# Shaping a minibinder against a bacterial URO-D domain protein

A loop tyrosine, offering both an aromatic face and a hydrogen-bonding hydroxyl, marks our site on a bacterial uroporphyrinogen decarboxylase (URO-D) domain-containing protein. Every structure and binding effect we discuss is computed, and none is measured.

Our target: MAHNDSMTTHERFSRMYAHQEADRIPVIDSPWGATIERWQREGLPRGVSFVDYFDLDKIAHIGVDNSPQYPEQVLEETEDYVINTTRWGATLKNWKHIASTPEFMRFKINSPDAWRDAKALMTPTADRIPWQHLKSNYGRWRAEGAWIEAGLWFGFDVTHSWTVGTERLLIALIENPEWCSDMFNHFLDVNIALLDQVWDAGYTFDAVNLPDDMGYKHNQFFSLRTYRNLIKPVHKRAVDWAHAKGVKVRLHSCGDVNPFIPEFIDIGIDALNPLEVKAGMDPSAIKRAYGDKLVLHGGINAVLWDDKECIEEEMRRVIPIVKENGGYIFSSDHSVPSSVSLENFRTITTLAKSLGRY

Our starting binder: MFYFFFGGYYFYFGDDGDVYFPYFDDDDWDDELFETLKRLKKNVRERIKKYSKDSSSDEDFGKLKLFKELRERVQKIIKEYEEENDN

Backbone model:
């Protein structure tokens, strides 16, 4: 055996981001909570993380609070649901007995004037940083060789989903682009001011996770012109900030973002996930077109994962292509759905390590 | 109370430190977005009517054009959702 699986997650990820081969590709994923519950019924011991159980690569996360920090209150709770306010000003309804998305009932930040008031609350104070969590865990993360990612939540994603609402933002992009730009940039300003404090305290990180979902199925929420004018400049500010620290940038964007990929590369985005296959993202084609400039993460069609023969065939087709010359991180093309058994996930992750060997 | 980070990860705030995965599957999220897009379609129609009456200025003509583009985009997403759920 000429190969040794002795590399840490940190070393594997470093090699992928350098477009170099490692002992094998990293193997990670994000199962739904319902999926974890299924696996516990099937044999995953309670109190054991699925990462440890399957011997997956280890990602540590640093989060900071760039919200307005509005008071959080339970407004109504019945046996069937909870209605509560959030730090972001959104009011949510969640059903207790089914796995469903929250209903976003209303948004406190519904105008430029309300936004001005919210900005006054968004001072990057130290209480927005989980210092006790960092003190308790950072040494262990480095000792384990984890890849440490900090969250950078700003731009279109946080604004449309949690702050003003999707309907309001898409209209505002046309009617009030200066307000939109102000919101996108301010969330970033607060986030980076907080992460600078984290960094200056010695809690360095290897990459940032930049979630900005701009696609949906085979479509995009807005035009390439809108991206270039209102969002790309803010993304570029984030990339320039991260790269000044030697930190990598992974853009998370679901749906069909094929038209935007050249723009992501132009501003220096280092990695793209999840490469949603059902939405028209073809990981092999993207690897051939952009693989020397962009790290690919995901792209393994999760629809197939409940059919062992189908998923094994797909992995044997795709992984040899996307792994070529490094720059690939194994994951599903979104979260692992509850249709995937504990046994199938073990088969899939074991095969991913085997096919992913260099 | 929970926070979620769209795309399969929760970012946690405060001292608990754990990363939590969403409980939702994609189909439930699609339903919430679909209802939002239906409301948006109505409001975009109102904007098109508004700026059609006021299209004598270059600014209003520009907005009319952009709202027509948004209408087309929203209609495509809605049609795709309906075709998947009508089969």
């Amino acid at each position: 055996m000429a190969h040794n699986d002795s590399m840490t997650t940190h070393e594997r990820f470093s090699r992928m981001y350098a477009h170099q081969e490692a002992d094998r590709i990293p193997v990670i994923d994000s199962p739904w909570g319902a999926t974890i519950e299924r696996w516990q019924r099937e044999g995953l011991p309670r109190g054991v993380s699925f990462v440890d159980y399957f011997d997956l690569d280890k990602i540590a996360h640093i989060g900071v609070d760039n919200s307005p920090q509005y008071p959080e209150q339970v407004l109504e709770e019945t046996e069937d649901y909870v209605i509560n306010t959030t730090r972001w000003g959104a009011t949510l309804k969640n059903w207790k007995h089914i796995a469903s998305t929250p209903e976003f009932m209303r948004f406190k930040i519904n105008s430029p004037d309300a936004w001005r008031d919210a900005k006054a609350l968004m001072t990057p104070t130290a209480d927005r940083i989980p210092w006790q969590h960092l003190k308790s865990n950072y040494g262990r993360w480095r000792a384990e060789g984890a890849w440490i990612e900090a969250g950078l939540w700003f731009g279109f994603d946080v604004t449309h989903s949690w702050t003003v609402g999707t309907e309001r933002l898409l209209i505002a992009l046309i009617e009030n682009p200066e307000w939109c730009s102000d919101m996108f940039n301010h969330f970033l300003d607060v986030n980076i001011a907080l992460l600078d404090q984290v960094w200056d305290a010695g809690y360095t990180f290897d990459a940032v996770n930049l979630p900005d979902d701009m696609g949906y199925k085979h479509n995009q929420f807005f035009s390439l012109r809108t991206y270039r004018n209102l969002i790309k400049p803010v993304h570029k500010r984030a990339v320039d900030w991260a790269h000044a620290k030697g930190v990598k940038v992974r853009l998370h964007s679901c749906g069909d973002v094929n038209p935007f990929i050249p723009e992501f590369i132009d501003i220096g985005i280092d990695a793209l996930n999840p490469l949603e296959v059902k939405a028209g993202m073809d990981p092999s084609a993207i690897k051939r077109a952009y693989g020397d400039k962009l790290v690919l993460h995901g792209g393994i069609n999760a629809v197939l994962w409940d059919d062992k023969e189908c998923i094994e065939e797909e992995m044997r087709r795709v992984i040899p292509i996307v792994k070529e010359n490094g720059g690939y991180i194994f994951s599903s093309d979104h979260s692992v759905p509850s249709s995937v058994s504990l046994e199938n996930f073990r088969t899939i992750t074991t095969l991913a390590k085997s096919l992913g060997r260099y | 109370m929970f926070y979620f980070f769209f795309g399969g990860y929760y970012f946690y705030f405060g001292d608990d430190g754990d990363v939590y995965f969403p409980y939702f599957d994609d189909d439930d999220w699609d339903d919430e977005l679909f209802e939002t897009l239906k409301r948006l379609k109505k409001n975009v129609r109102e904007r098109i009517k508004k700026y059609s009456k006021d299209s004598s200025s270059d600014e209003d003509f520009g907005k009319l054009k952009l709202f027509k583009e948004l209408r087309e985009r929203v209609q495509k997403i809605i049609k795709e959702y309906e075709e998947e759920n009508d089969n």

This 87-residue minibinder has an aromatic-rich stretch of loops and strands, then two helices. We compare each variant with the reference, the best design so far. Substituted residues are always the binder's, and the partners they touch are the target's.

## Phe6 to Ile, Leu40 to Phe, Glu80 to Lys

Loop residue Phe6 grazes Pro211, and Leu40, in the first helix, rests on Glu167, Leu170 and Ile171. Glu80, in the second, hydrogen-bonds to Asn219 and the His218 backbone. Introduced together, these substitutions give a severely compromised predicted affinity. The binder shifts, and Lys80 makes neither hydrogen bond, a plausible cost that we cannot separate from the other changes.

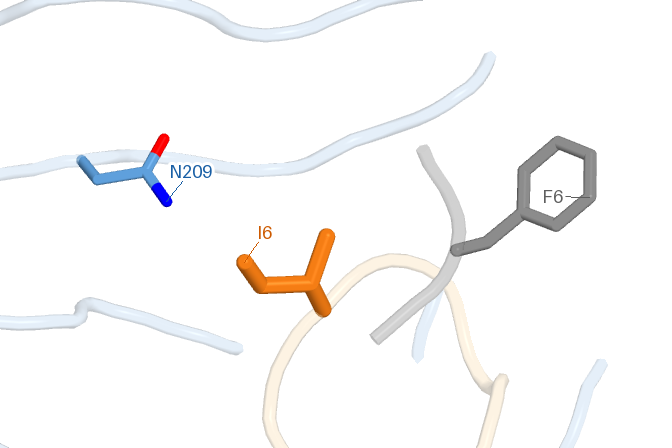
Phe6 to Ile near target Asn209, with the old binder overlaid on the new pose, the old side chain gray, the new orange and the target blue. Here and below, any dashes link polar atoms that lie close in one sampled model; the description keeps to bonds found in a majority of the models.

## Phe5 to Met, Phe24 to Tyr, Phe67 to His

In the loops, Phe5 touches Trp153 and Pro211, while Phe24 covers Ser100 through Pro102. Second-helix Phe67 meets Ile171, Ile174 and Glu175. This variant roughly matches the reference in modelled binding. Met5 finds three tryptophans, Tyr24 keeps the same partners, and His67 trades Ile171 for a possibly compensating hydrogen bond to Glu175.

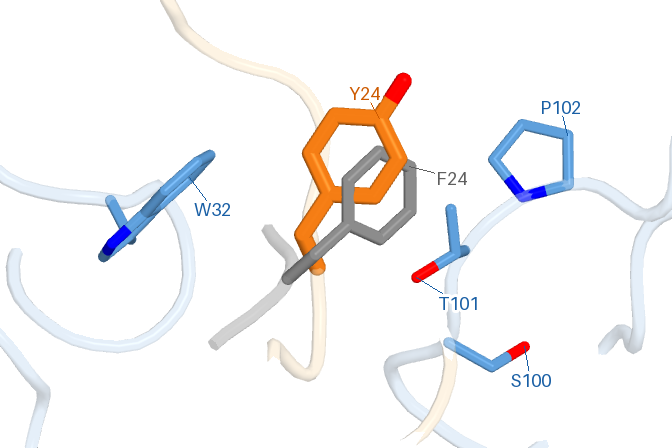
Phe24 to Tyr beside target Trp32, Ser100, Thr101 and Pro102.

## Met1 to Gly, Asp30 to Glu, Thr36 to Ile

Met1 has no steady partner, loop residue Asp30 hydrogen-bonds to Tyr216 and pairs with Lys217, and first-helix Thr36 touches Thr166. With these substitutions, the complex is predicted to hold much as before. Glu30 loses the hydrogen bond but keeps the salt bridge, and Ile36 adds contact with Glu167, perhaps balancing the loss.

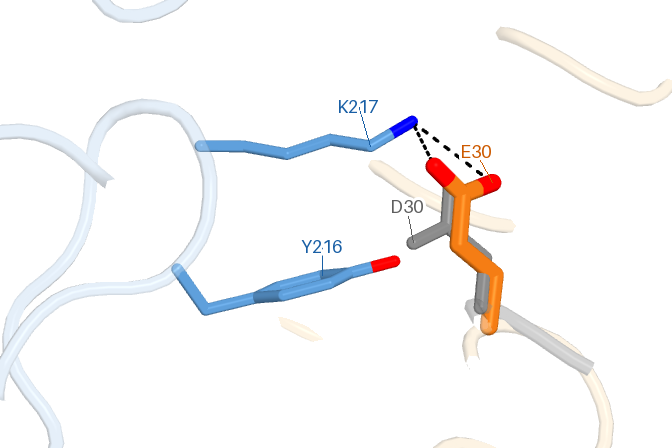
Asp30 to Glu beside target Tyr216 and Lys217.

## Asp26 to Ala, Leu66 to Val, Glu80 to Gln

Loop residue Asp26 hydrogen-bonds to His334, second-helix Leu66 leans on Ile174, and Glu80 engages Lys217 through Asn219. Here the computed affinity falls sharply. Ala26 touches Trp32 instead, Val66 retains Ile174, and Gln80 only skims its partners. Lost hydrogen bonds at either position 26 or 80 could be responsible.

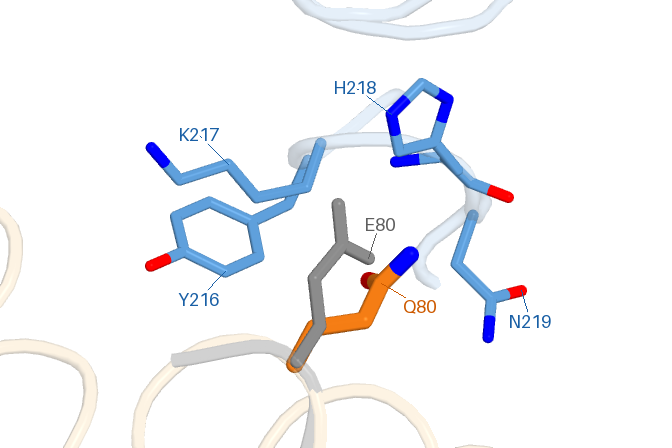
Glu80 to Gln beside target Lys217, His218 and Asn219.

## Phe6 to His, Phe24 to Tyr, Leu40 to Tyr

We return to Phe6 near Pro211, Phe24 on the Thr101 loop, and Leu40 against the target helix bearing Leu170. This binder is predicted to underperform the reference badly. It changes position, with His6 making only glancing contacts, Tyr24 keeping just Thr101 and Tyr40 just Leu170. A ring may be too bulky at position 40, although both aromatic substitutions there coincide with replacing Phe6.

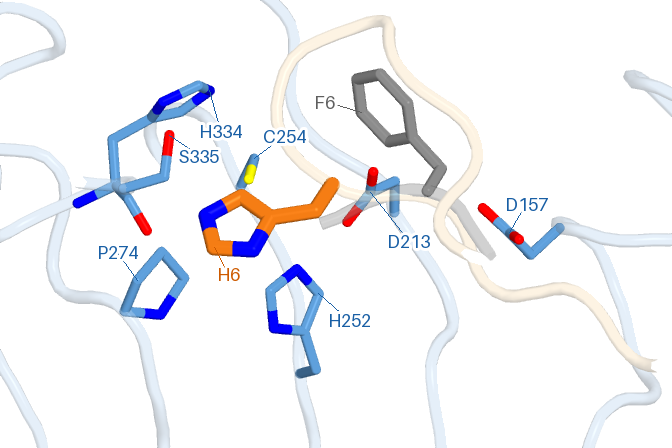
Phe6 to His near target Asp213, His252 and Cys254.

## Tyr3 to Leu, Phe24 to Tyr, Tyr51 to Leu

Loop residue Tyr3 lies against Trp162, Phe24 covers the Thr101 loop, and first-helix Tyr51 hydrogen-bonds to Glu175. After these changes, the modelled complex stays about as strong. Tyr24 moves to Trp32 and neither leucine finds a lasting partner, so the two original tyrosine contacts appear dispensable.

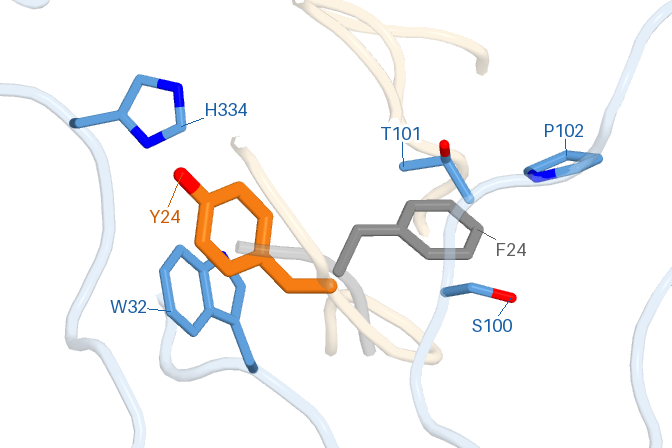
Phe24 to Tyr among target Trp32, Thr101 and His334.

## Phe4 to Met, Glu69 to Lys, Glu80 to Lys

Loop residue Phe4 brushes Trp153, second-helix Glu69 pairs with Arg225, and Glu80 bonds to His218 and Asn219. Introduced into the binder, these substitutions lower the predicted affinity. Met4 and Lys69 lack steady contacts, and Lys80 merely rests on His218. Reversing charges near the target's positive Arg225 and Lys217 probably contributes.

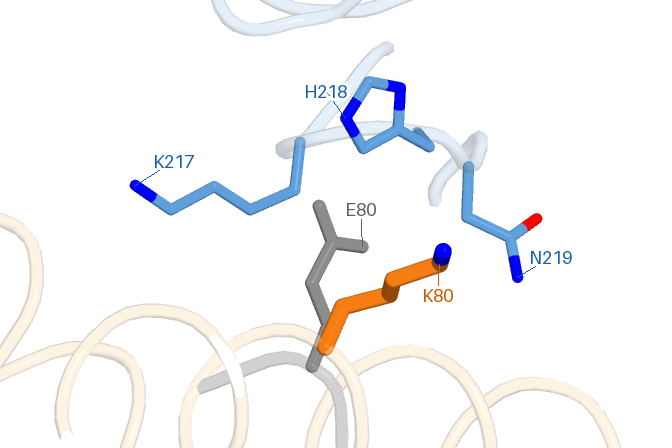
Glu80 to Lys beside target Lys217, His218 and Asn219.

## Phe4 to Leu, Phe6 to Asn, Leu70 to Pro

Both phenylalanines touch the target lightly, whereas second-helix Leu70 sits on Leu170 and Ile174. This variant falls far behind the reference in computed binding. In an altered pose, Leu4 meets Gly63, Asn6 meets Pro211, and Pro70 keeps only Ile174. Proline lacks a backbone amide hydrogen and may distort the helix.

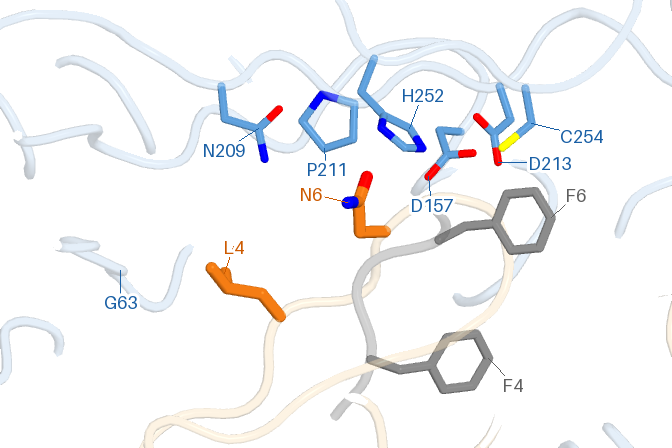
Phe6 to Asn and Phe4 to Leu near target Gly63, Asn209 and Pro211.

## Phe2 to Pro, Phe4 to Met, Phe67 to Asn

Loop residue Phe2 has no regular partner, Phe4 grazes Trp153, and Phe67 covers Ile171, Ile174 and Glu175. Owing to these substitutions, the complex is predicted to weaken greatly. No reliable arrangement emerges, so contacts cannot tell us why. Since histidine is tolerated at position 67, a ring may matter there.

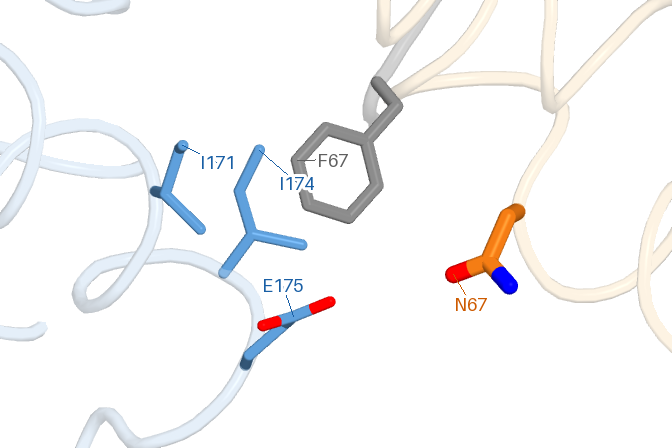
Phe67 to Asn, overlaid on the earlier pose, beside target Ile171, Ile174 and Glu175.

## Phe11 to Ile, Phe21 to Leu, Leu40 to Val

In the loops, Phe11 lacks a stable contact and Phe21 touches Ser30, while helical Leu40 faces Glu167, Leu170 and Ile171. These substitutions leave predicted affinity essentially conserved. Ile11 stays unengaged, Leu21 adds Pro31, Trp32 and Ser335, and Val40 gives up Ile171. Position 40 seems to tolerate shrinking better than growing.

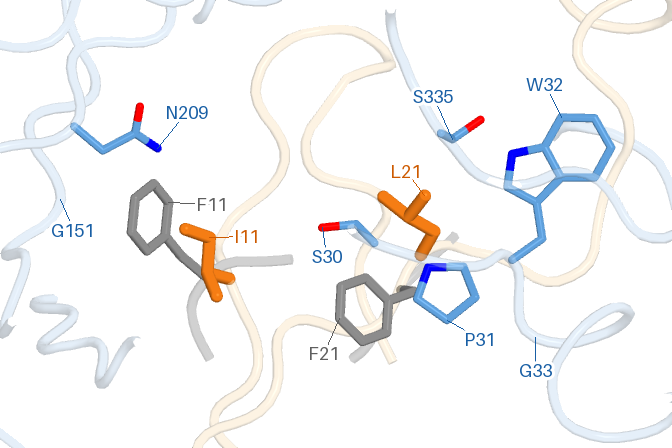
Phe21 to Leu and Phe11 to Ile with target Ser30, Trp32, Asn209 and Ser335.

## Phe4 to Gln, Phe5 to Tyr, Asp18 to Glu

Phe4 skims Trp153, Phe5 presses against Trp153 and Pro211, and strand residue Asp18 has no steady partner. This binder outperforms the reference in predicted binding and replaces it, carrying all three substitutions forward. Gln4 hydrogen-bonds to the Val64 backbone, and Glu18 brushes His133. Tyr5 keeps the old packing, reaches Asp157 and hydrogen-bonds to Asp213. The added polar bonds plausibly help, though neither is tested alone.

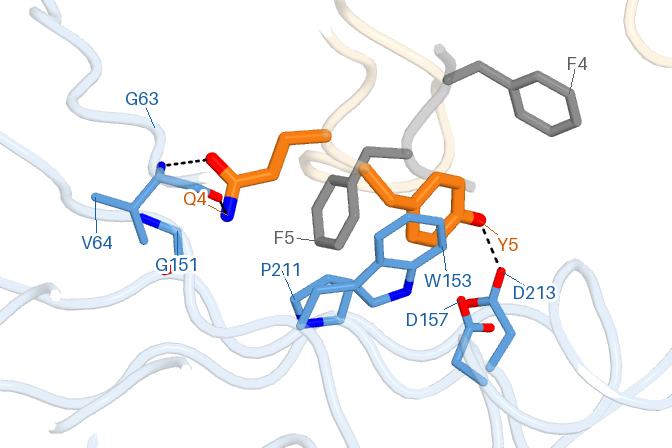
Phe5 to Tyr and Phe4 to Gln among target Val64, Trp153, Pro211 and Asp213.

## Phe6 to Leu, Leu66 to Gln, Lys76 to Gln

In our new reference, Phe6 nestles among His61, Ala150, Gly151 and Asn209. On the second helix, Leu66 touches Ile174 and Lys76 grazes Asn219. With these substitutions, the complex is expected to hold about as before. Leu6 moves to Pro211, while both glutamines preserve the old contacts, suggesting permissive positions.

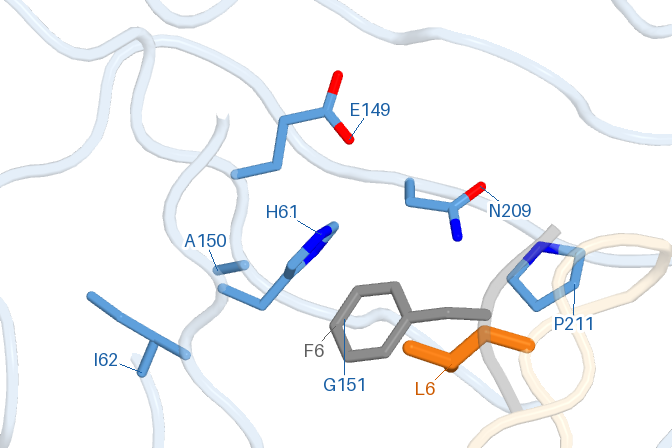
Phe6 to Leu among target His61, Gly151, Asn209 and Pro211.

## Tyr9 to Gly, Leu37 to Phe, Leu66 to Gln

Loop residue Tyr9 touches Ser30 and Trp32 and hydrogen-bonds to Ser335. First-helix Leu37 has no lasting contact, and Leu66 meets Ile174. Together, the substitutions give an improved predicted affinity, and this variant becomes the reference. Phe37 reaches Tyr216 and Phe221, and Gln66 retains Ile174. Gly9 disengages, and Gln4 loses its hydrogen bond. The new aromatic packing may outweigh those losses, though glycine could also let the loop settle differently.

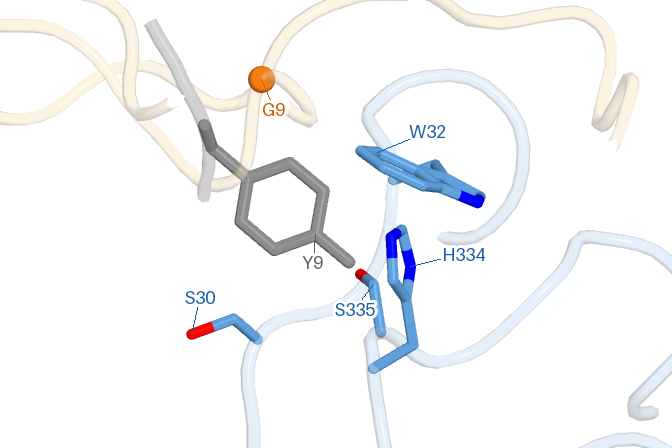
Tyr9 to Gly near target Ser30, Trp32, His334 and Ser335.

## Phe13 to Tyr, Arg39 to Met, Leu70 to Glu

Strand residue Phe13 lies along His61 through Gly63, first-helix Arg39 pairs with Glu167, and Leu70 touches Ile174. This variant underperforms the reference in modelled binding. The binder repositions, Tyr13 moves to His133, and Met39 touches Glu167 without a salt bridge. Glu70 puts a charge against hydrophobic Ile174, another likely cost.

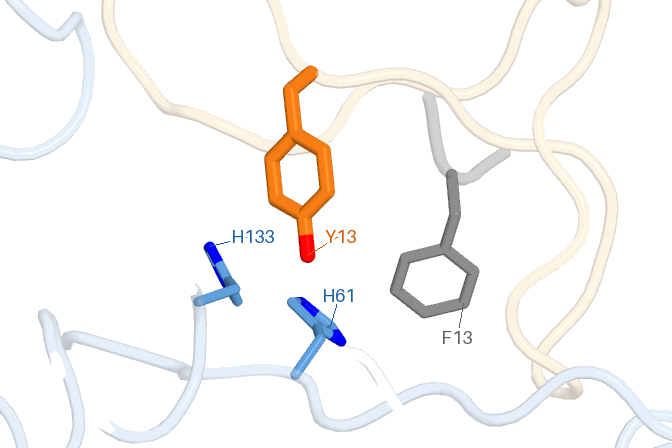
Phe13 to Tyr near target His61 and His133, with the old binder overlaid on the new pose.

## What this target wants

Our best design overall: MFYQYFGGGYFYFGDDGEVYFPYFDDDDWDDELFETFKRLKKNVRERIKKYSKDSSSDEDFGKLKQFKELRERVQKIIKEYEEENDN

It carries Gln4, Tyr5, Gly9, Glu18, Phe37 and Gln66, and is predicted to bind better than the start, with a confidently modelled interface.

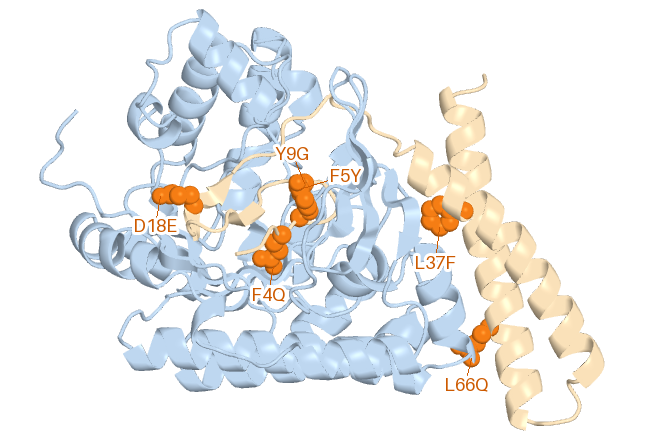
The whole final complex, with the target pale blue, the binder pale orange and side chains that differ from the start as orange spheres.

The predictions favor hydrophobic helix faces: binder Leu33 and Phe37 against target Tyr216 and Phe221, and a modest aliphatic residue at 40, a ring at 67 and leucine at 70 against the target's Leu170, Ile171 and Ile174 patch. Around these, they favor complementary polar groups, with binder Arg39 and Arg47 facing target Glu167 and Glu175, binder Glu69 facing Arg225, and binder Glu80 bonding to His218 and Asn219.

Outside the helices, binder aromatics Tyr10, Phe13 and Tyr23 spread across the target. Contacts in this stretch are changeable: Tyr5 ends up on target Trp162, without its earlier hydrogen bond.

Because every substitution comes with others, our warnings remain inferences. The predictions lean against aromatic bulk at binder position 40, asparagine at 67, proline or glutamate at 70, and giving up the carboxylate at 80.